Researcher: The target is an HTH hxlR-type domain-containing protein from Alphaproteobacteria: MTDDTYLLVSAELALDDIALIKPVLGKIADKWTILILTVLCPQPARFNELKRRLDGITHKSLADALKRLEREGLITRTVLPTSPIGVEYGISPLGRSLRLPFEELCKWARDHRKELGRF

The starting binder is a nanobody, numbered sequentially rather than by an antibody scheme: EVQLLESGGGEVQPGGSLRLSCAASGFTSDDHDDSWYRQAPGKQREWVSVITDTGSTYYAESVKGRFTISRDNAKNTLYLQMSSLRAEDTAVYYCVRLDFEDDDGGSITPLYWGQGTLVTVKP

What does the site look like?

Modeller: The target's helices contribute Phe47, Asn48, His59, Ala63, Lys67, Glu70 and Arg71. Its strands carry Arg77, Thr78, Val79, Gly86, Val87 and Tyr89, and its loops supply Arg46 and Pro81 through Ile85. All structures and binding changes here are computed, with no measurement to confirm them.

Researcher: Should I expect T52L, in the binder's CDR2, to boost binding?

Modeller: Yes, a boost is predicted. The starting binder has no reliable placement, whereas this mutant settles with Leu52 against target Val79. A larger, nonpolar side chain plausibly suits that hydrophobic strand residue. This becomes the working design.

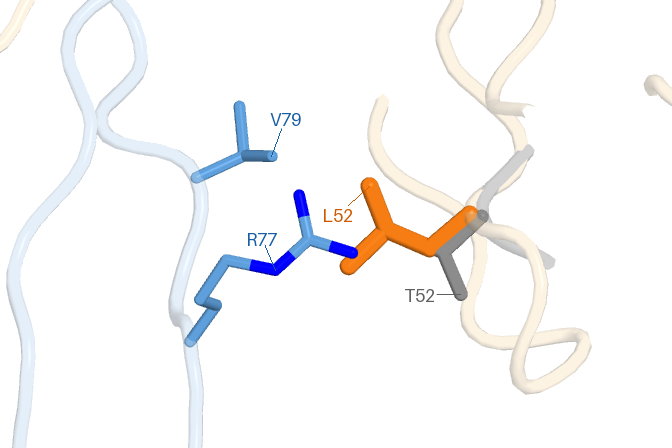
T52L near target Arg77 and Val79, with the old binder laid onto the new pose, the old side chain gray, the new one orange and target residues blue. These views use one predicted model apiece and draw its polar contacts as dashes; the text counts only contacts that most of the models share.

Researcher: Is V50F, also in CDR2, bad news for binding?

Modeller: Yes, the prediction is very bad news. Binder Val50 rests against target Ile85, and with phenylalanine there is no convincing pose. The ring may be too bulky for that space, so valine stays.

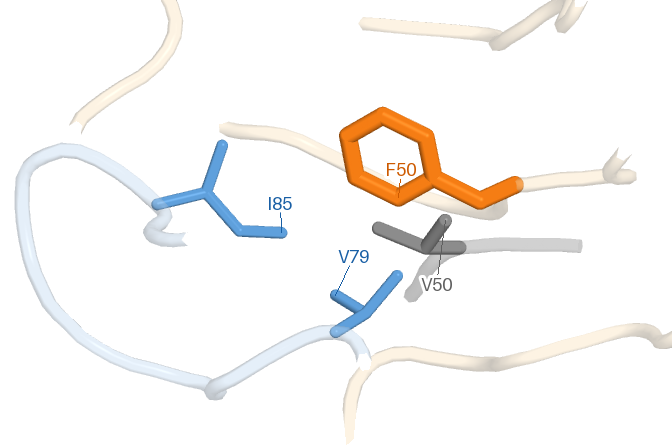
V50F with target Val79 and Ile85.

Researcher: If E101Q in CDR3 were the only difference from the working design, would binding remain the same?

Modeller: Yes, it is predicted to stay about the same. Binder Glu101 forms a salt bridge with target Lys67, while the neutral glutamine only grazes target His59. Binder Tyr58 also leaves target Thr78. That salt bridge seems dispensable, but the mutation is not kept.

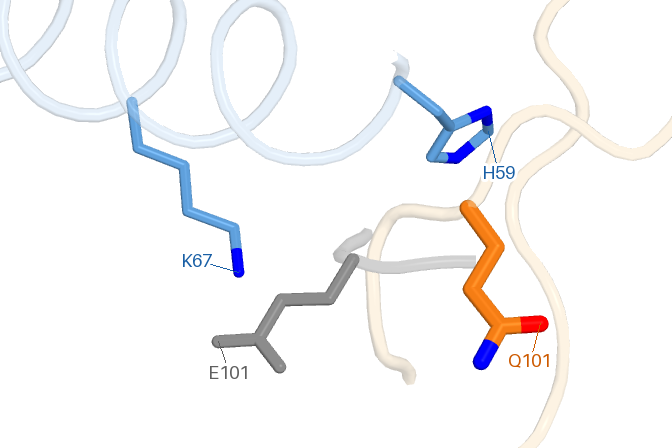
E101Q with target His59 and Lys67.

Researcher: Assess whether the D33A mutant, in CDR1, is likely to gain or lose affinity.

Modeller: It is predicted to lose a great deal. Binder Asp33 pairs with the positive charge of target Arg77. Alanine cannot, and the mutant has no dependable placement, suggesting that this salt bridge is an anchor. Asp33 stays.

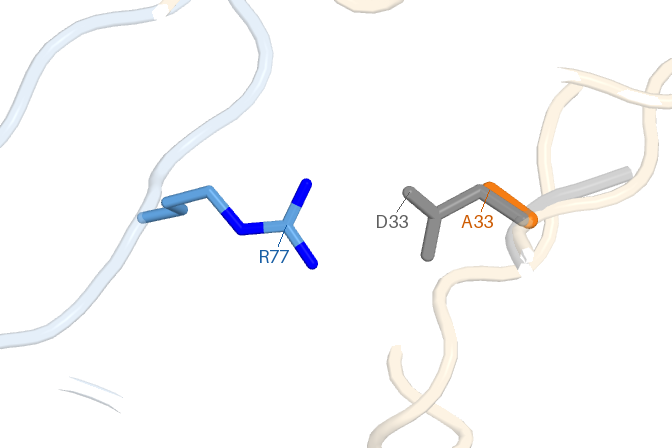
D33A near target Arg77, with the mutant laid onto the earlier pose.

Researcher: Should I expect D103S with G105V, both in CDR3, to boost binding?

Modeller: No, expect a decline. Binder Asp103 only brushes target Phe47 and Val87, and binder Gly105 makes a backbone hydrogen bond to target Arg46. The mutant cannot be placed reliably and is dropped. Valine might restrict a backbone shape that glycine allows, but either mutation could be responsible.

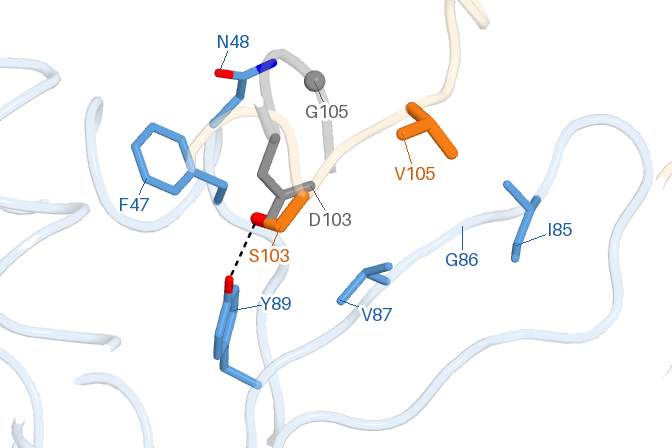
D103S and G105V with target Phe47, Asn48, Ile85, Gly86, Val87 and Tyr89.

Researcher: Is L52Y in CDR2 with L98A in CDR3 bad news?

Modeller: Yes, predicted binding falls sharply, and no clear pose remains. Binder Leu52 sits against target Val79, while binder Leu98 just reaches target Ile85. Tyrosine may crowd the strand, or alanine may leave a gap. Both leucines stay.

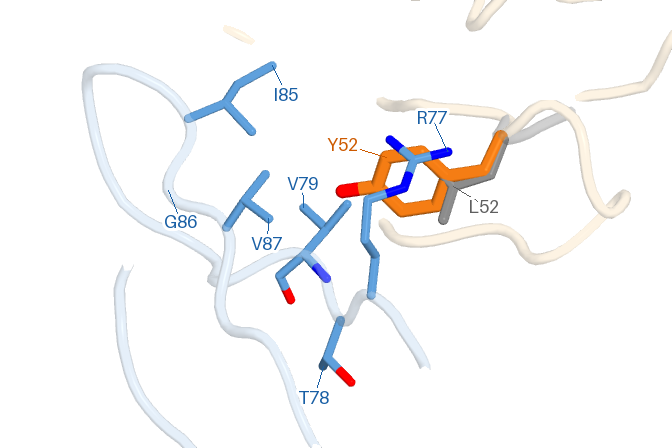
L52Y near target Arg77 to Val79 and Ile85 to Val87, with the mutant laid onto the earlier pose.

Researcher: With G106H in CDR3 as the only difference, would binding remain the same?

Modeller: Yes, roughly, according to the prediction. The backbone of binder Gly106 hydrogen-bonds to target Arg46 and to the backbone of target Val87. Histidine merely skims target Arg46 and Pro84. The contacts don't explain why losing those bonds costs so little. The working design is unchanged.

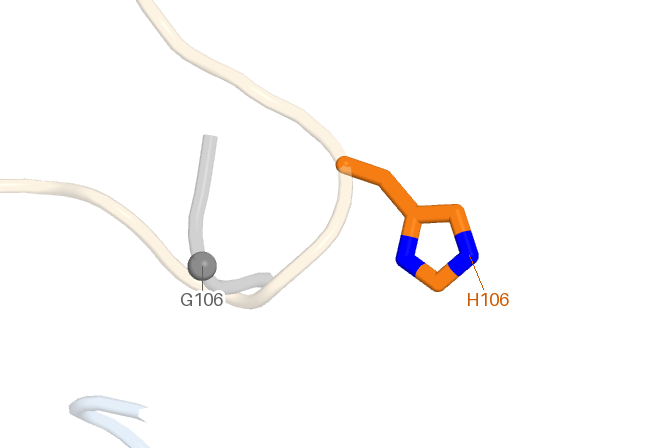
G106H, with the old binder laid onto the new pose.

Researcher: Is the neighbouring S107Y mutant likely to gain or lose affinity?

Modeller: Likely neither; predicted affinity holds. Binder Ser107 lies against target Pro84, and tyrosine extends that contact to Gly86. However, binder Gly105 loses its backbone hydrogen bond to target Arg46, so the effects may cancel. This mutant is not adopted.

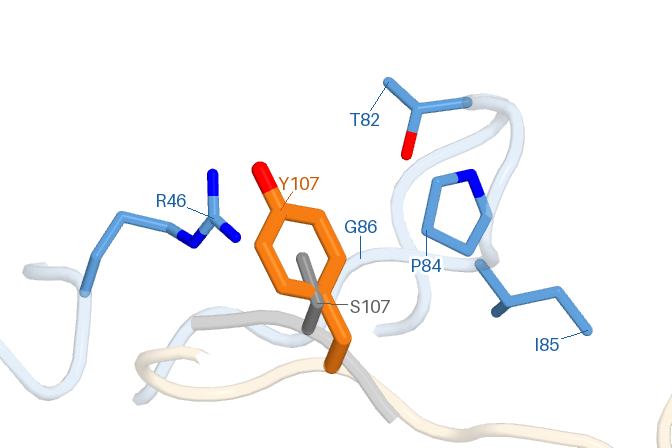
S107Y with target Arg46, Thr82, Pro84, Ile85 and Gly86.

Researcher: Should I expect a boost from D33Q in CDR1 with T54S in CDR2?

Modeller: No, expect a decline, with no trustworthy pose. Glutamine removes the charge that binder Asp33 offers target Arg77, while binder Thr54 has only a marginal contact with target Glu70 to lose. Blaming the charge would fit D33A, although this pair cannot establish it. Neither mutation is kept.

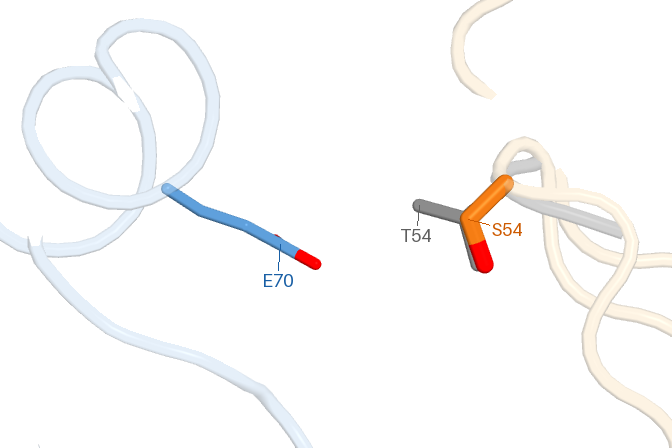
T54S near target Glu70, with the mutant laid onto the earlier pose.

Researcher: Is G106D in CDR3 bad news for binding?

Modeller: No, the prediction is good news. Binder Asp106 keeps glycine's backbone bonds to target Arg46 and Val87. It also nestles against target Arg46 and Asn48, and hydrogen-bonds to the Asn48 side chain and the backbones of Phe47 and Asn48. A short carboxylate is a good acceptor for backbone NH groups, which may explain a gain that histidine does not give.

Elsewhere, binder Leu98 closes onto target Ile85, and binder Asp104 gains a backbone bond to target Asn48. The binder loses Glu101's salt bridge to target Lys67 and Gly105's bond to target Arg46. G106D joins the working design.

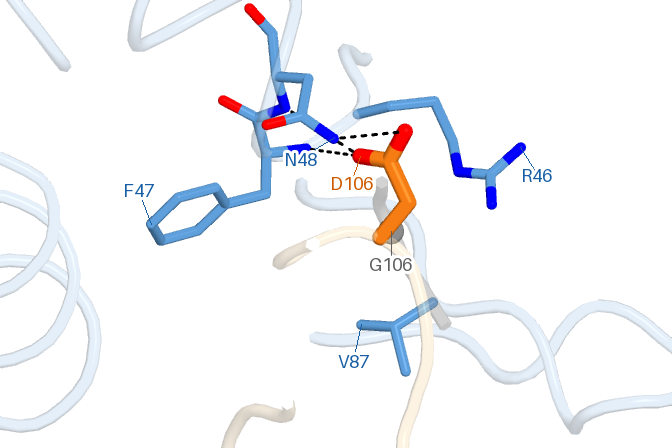
G106D with target Arg46, Phe47, Asn48 and Val87.

Researcher: If F100L and S107Y, both in CDR3, were the only differences, would binding remain the same?

Modeller: No, it is predicted to increase. Binder Phe100 leans on target Lys67 and Arg77, whereas the smaller leucine meets target Ala63. Binder Tyr107 spreads across target Pro84, Ile85 and Gly86, where serine covers only Pro84. Binder Glu101 leaves target Ala63, and binder Asp104 loses its backbone bond to target Asn48.

S107Y alone makes little difference in the earlier background, so the gain could come from leucine or from the combination. Both mutations are carried forward.

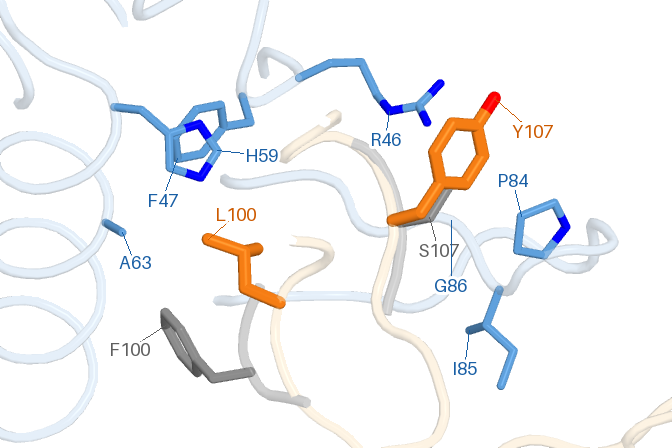
F100L and S107Y with target Arg46, Phe47, His59, Ala63 and Pro84 to Gly86.

Researcher: Assess whether I108Y in CDR3 is likely to gain or lose affinity.

Modeller: Likely neither; computed affinity is about level. Like binder Ile108, tyrosine pairs backbone to backbone with target Ile85 and presses against Ile85 and Val87. It adds a hydrogen bond to target Arg77, but binder Tyr107 loses target Ile85, and binder Leu100 shifts from target Ala63 to Val87. It looks like an even trade, and isoleucine stays.

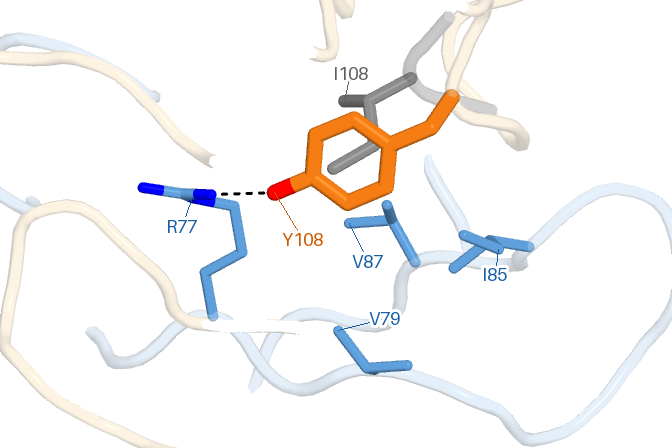
I108Y with target Arg77, Val79, Ile85 and Val87.

Researcher: Should I expect L52R in CDR2 with D106Y in CDR3 to boost binding?

Modeller: No, expect a steep decline. Binder Arg52 retains leucine's contacts with target Arg77 and Val79, adding a salt bridge to Glu70 and a bond to the Arg77 backbone, but it brings two positive charges together. Binder Tyr106 trades aspartate's whole hydrogen-bond network for contact with target Pro84.

Binder Glu101 gains a salt bridge to target Arg77 as binder Asp53 loses one, and binder Tyr37 and Tyr58 give up packing. Either repulsion or the lost network could dominate, and the pair is discarded.

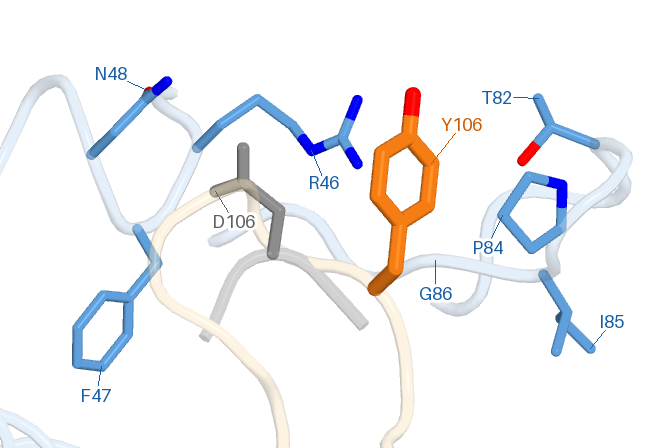
D106Y with target Arg46 to Asn48, Thr82 and Pro84 to Gly86.

Researcher: Is V50I in CDR2 bad news?

Modeller: Yes, predicted binding weakens. Isoleucine meets target Val79 instead of Ile85. Binder Leu98, Leu100 and Asp104 also lose contacts with target Ile85, Ala63 and Asn48, respectively. Together with V50F, this suggests little room for anything larger than valine, which stays.

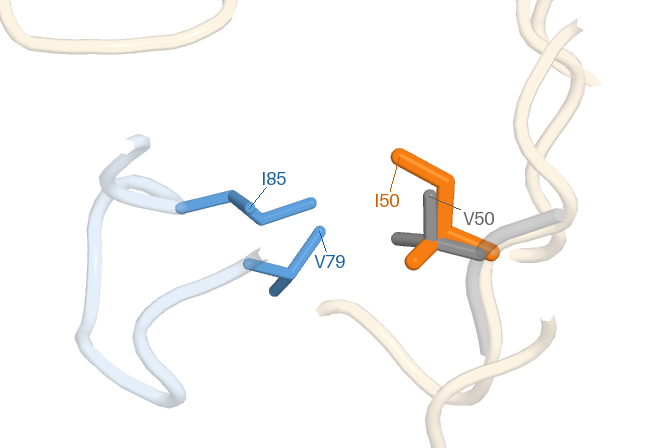
V50I with target Val79 and Ile85.

Researcher: If I108T in CDR3 were the only difference, would binding hold?

Modeller: No, it is predicted to drop greatly. Threonine loses isoleucine's backbone pairing and packing, only brushing target Arg46, Pro84 and Ile85. The framework contacts change too: binder Tyr37 moves its packing from target Ile85 to Pro84, and binder Trp47 loses its bond to the target Thr82 backbone. A small polar side chain probably cannot hold this hydrophobic patch, so Ile108 remains.

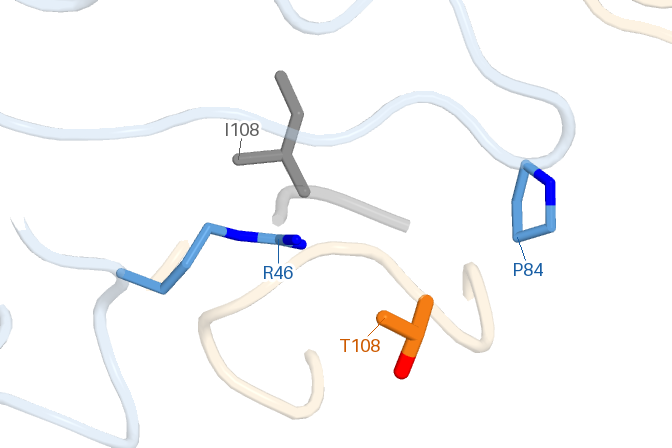
I108T near target Arg46 and Pro84, with the old binder laid onto the new pose.

Researcher: Is D99P with I108D, both in CDR3, likely to gain or lose affinity?

Modeller: A large loss is predicted, with no credible pose. Proline removes binder Asp99's salt bridge to target Lys67 and constrains the loop, while aspartate puts a charge where binder Ile108 meets target Ile85 and Val87. Either could do the damage, and neither is kept.

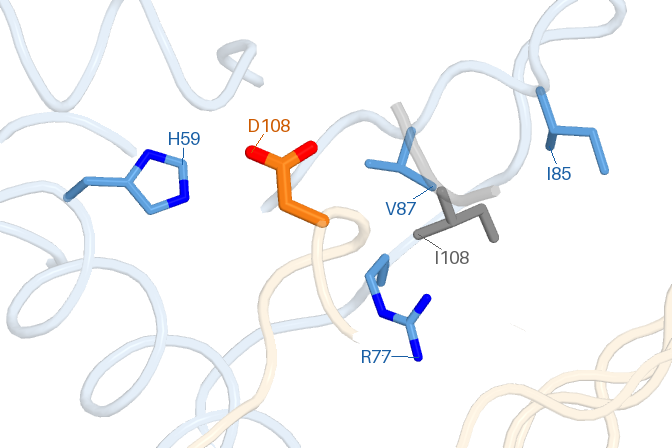
I108D near target His59, Arg77, Ile85 and Val87, with the mutant laid onto the earlier pose.

Researcher: Should I expect a boost from Y58W in CDR2 with Y107W in CDR3?

Modeller: No, expect a decline. Binder Trp58 covers target Thr78 and Val79 as tyrosine does, while binder Trp107 keeps target Pro84 and Gly86 but loses Ile85. Binder Tyr37, Val50 and Leu98 also leave Ile85. That loss plausibly outweighs new contacts, including a salt bridge from binder Asp106 to target Arg46. Neither tryptophan can be singled out, and both tyrosines stay.

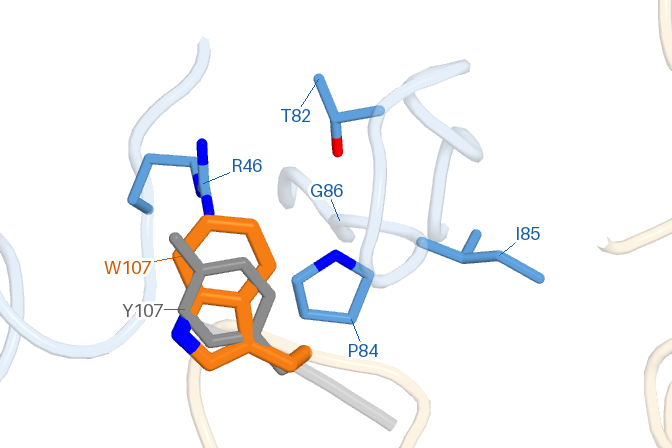
Y107W with target Arg46, Thr82, Pro84, Ile85 and Gly86.

Researcher: Is L98I in CDR3 bad news for binding?

Modeller: Yes, modelled binding is weaker. Binder Leu98 reaches target Ile85, but isoleucine, branching nearer the backbone, makes no lasting target contact. Binder Val50 and Tyr107 lose Ile85 too, and new contacts from binder Asp31 and Leu100 to target Lys67 apparently don't compensate. Shape seems to matter even at equal size, and leucine stays.

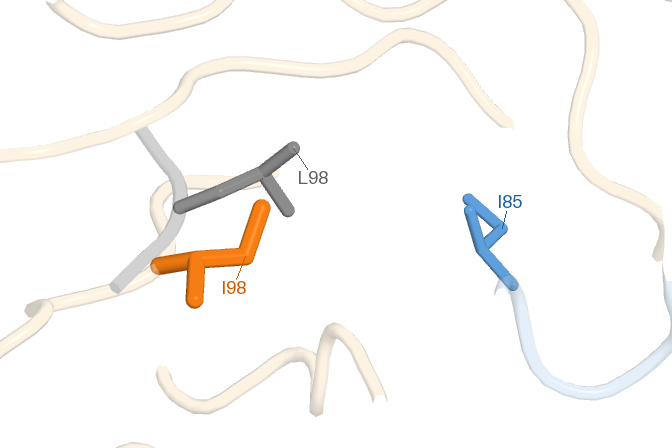
L98I with target Ile85.

Researcher: Which design comes out best overall?

Modeller: The one carrying T52L, F100L, G106D and S107Y: EVQLLESGGGEVQPGGSLRLSCAASGFTSDDHDDSWYRQAPGKQREWVSVILDTGSTYYAESVKGRFTISRDNAKNTLYLQMSSLRAEDTAVYYCVRLDLEDDDGDYITPLYWGQGTLVTVKP

It is predicted to bind far better than the start, with moderate confidence in the modelled interface.

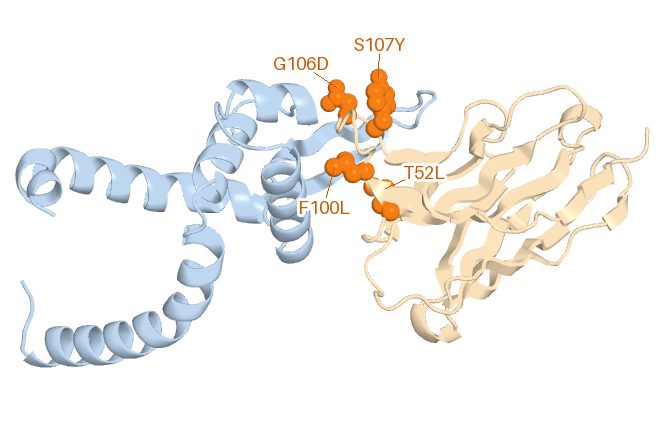
The whole final complex, with the target pale blue, the binder pale orange and side chains that differ from the start as orange spheres.

Researcher: What does this target want from a binder?

Modeller: The predictions favor a close hydrophobic fit around target Ile85, built from binder Tyr37, Trp47, Val50, Leu98, Tyr107 and Ile108. They prefer valine at 50, leucine at 98, and isoleucine or tyrosine at 108, both of which preserve the backbone pairing. Binder Leu52 and Tyr58 cover target Val79, and binder Leu100 meets target Ala63.

They also favor well-placed acids on the binder: Asp33 against target Arg77, and Asp106 bonding around target Arg46 to Asn48. Binder Asp53 and Asp99 add salt bridges whose separate value is untested.

They argue against extra bulk at binder position 50, altered branching at 98, removing the charge at 33, or a small polar residue at 108. Mutants that loosen several contacts around target Ile85 fare worse in the predictions, even when they gain a salt bridge elsewhere.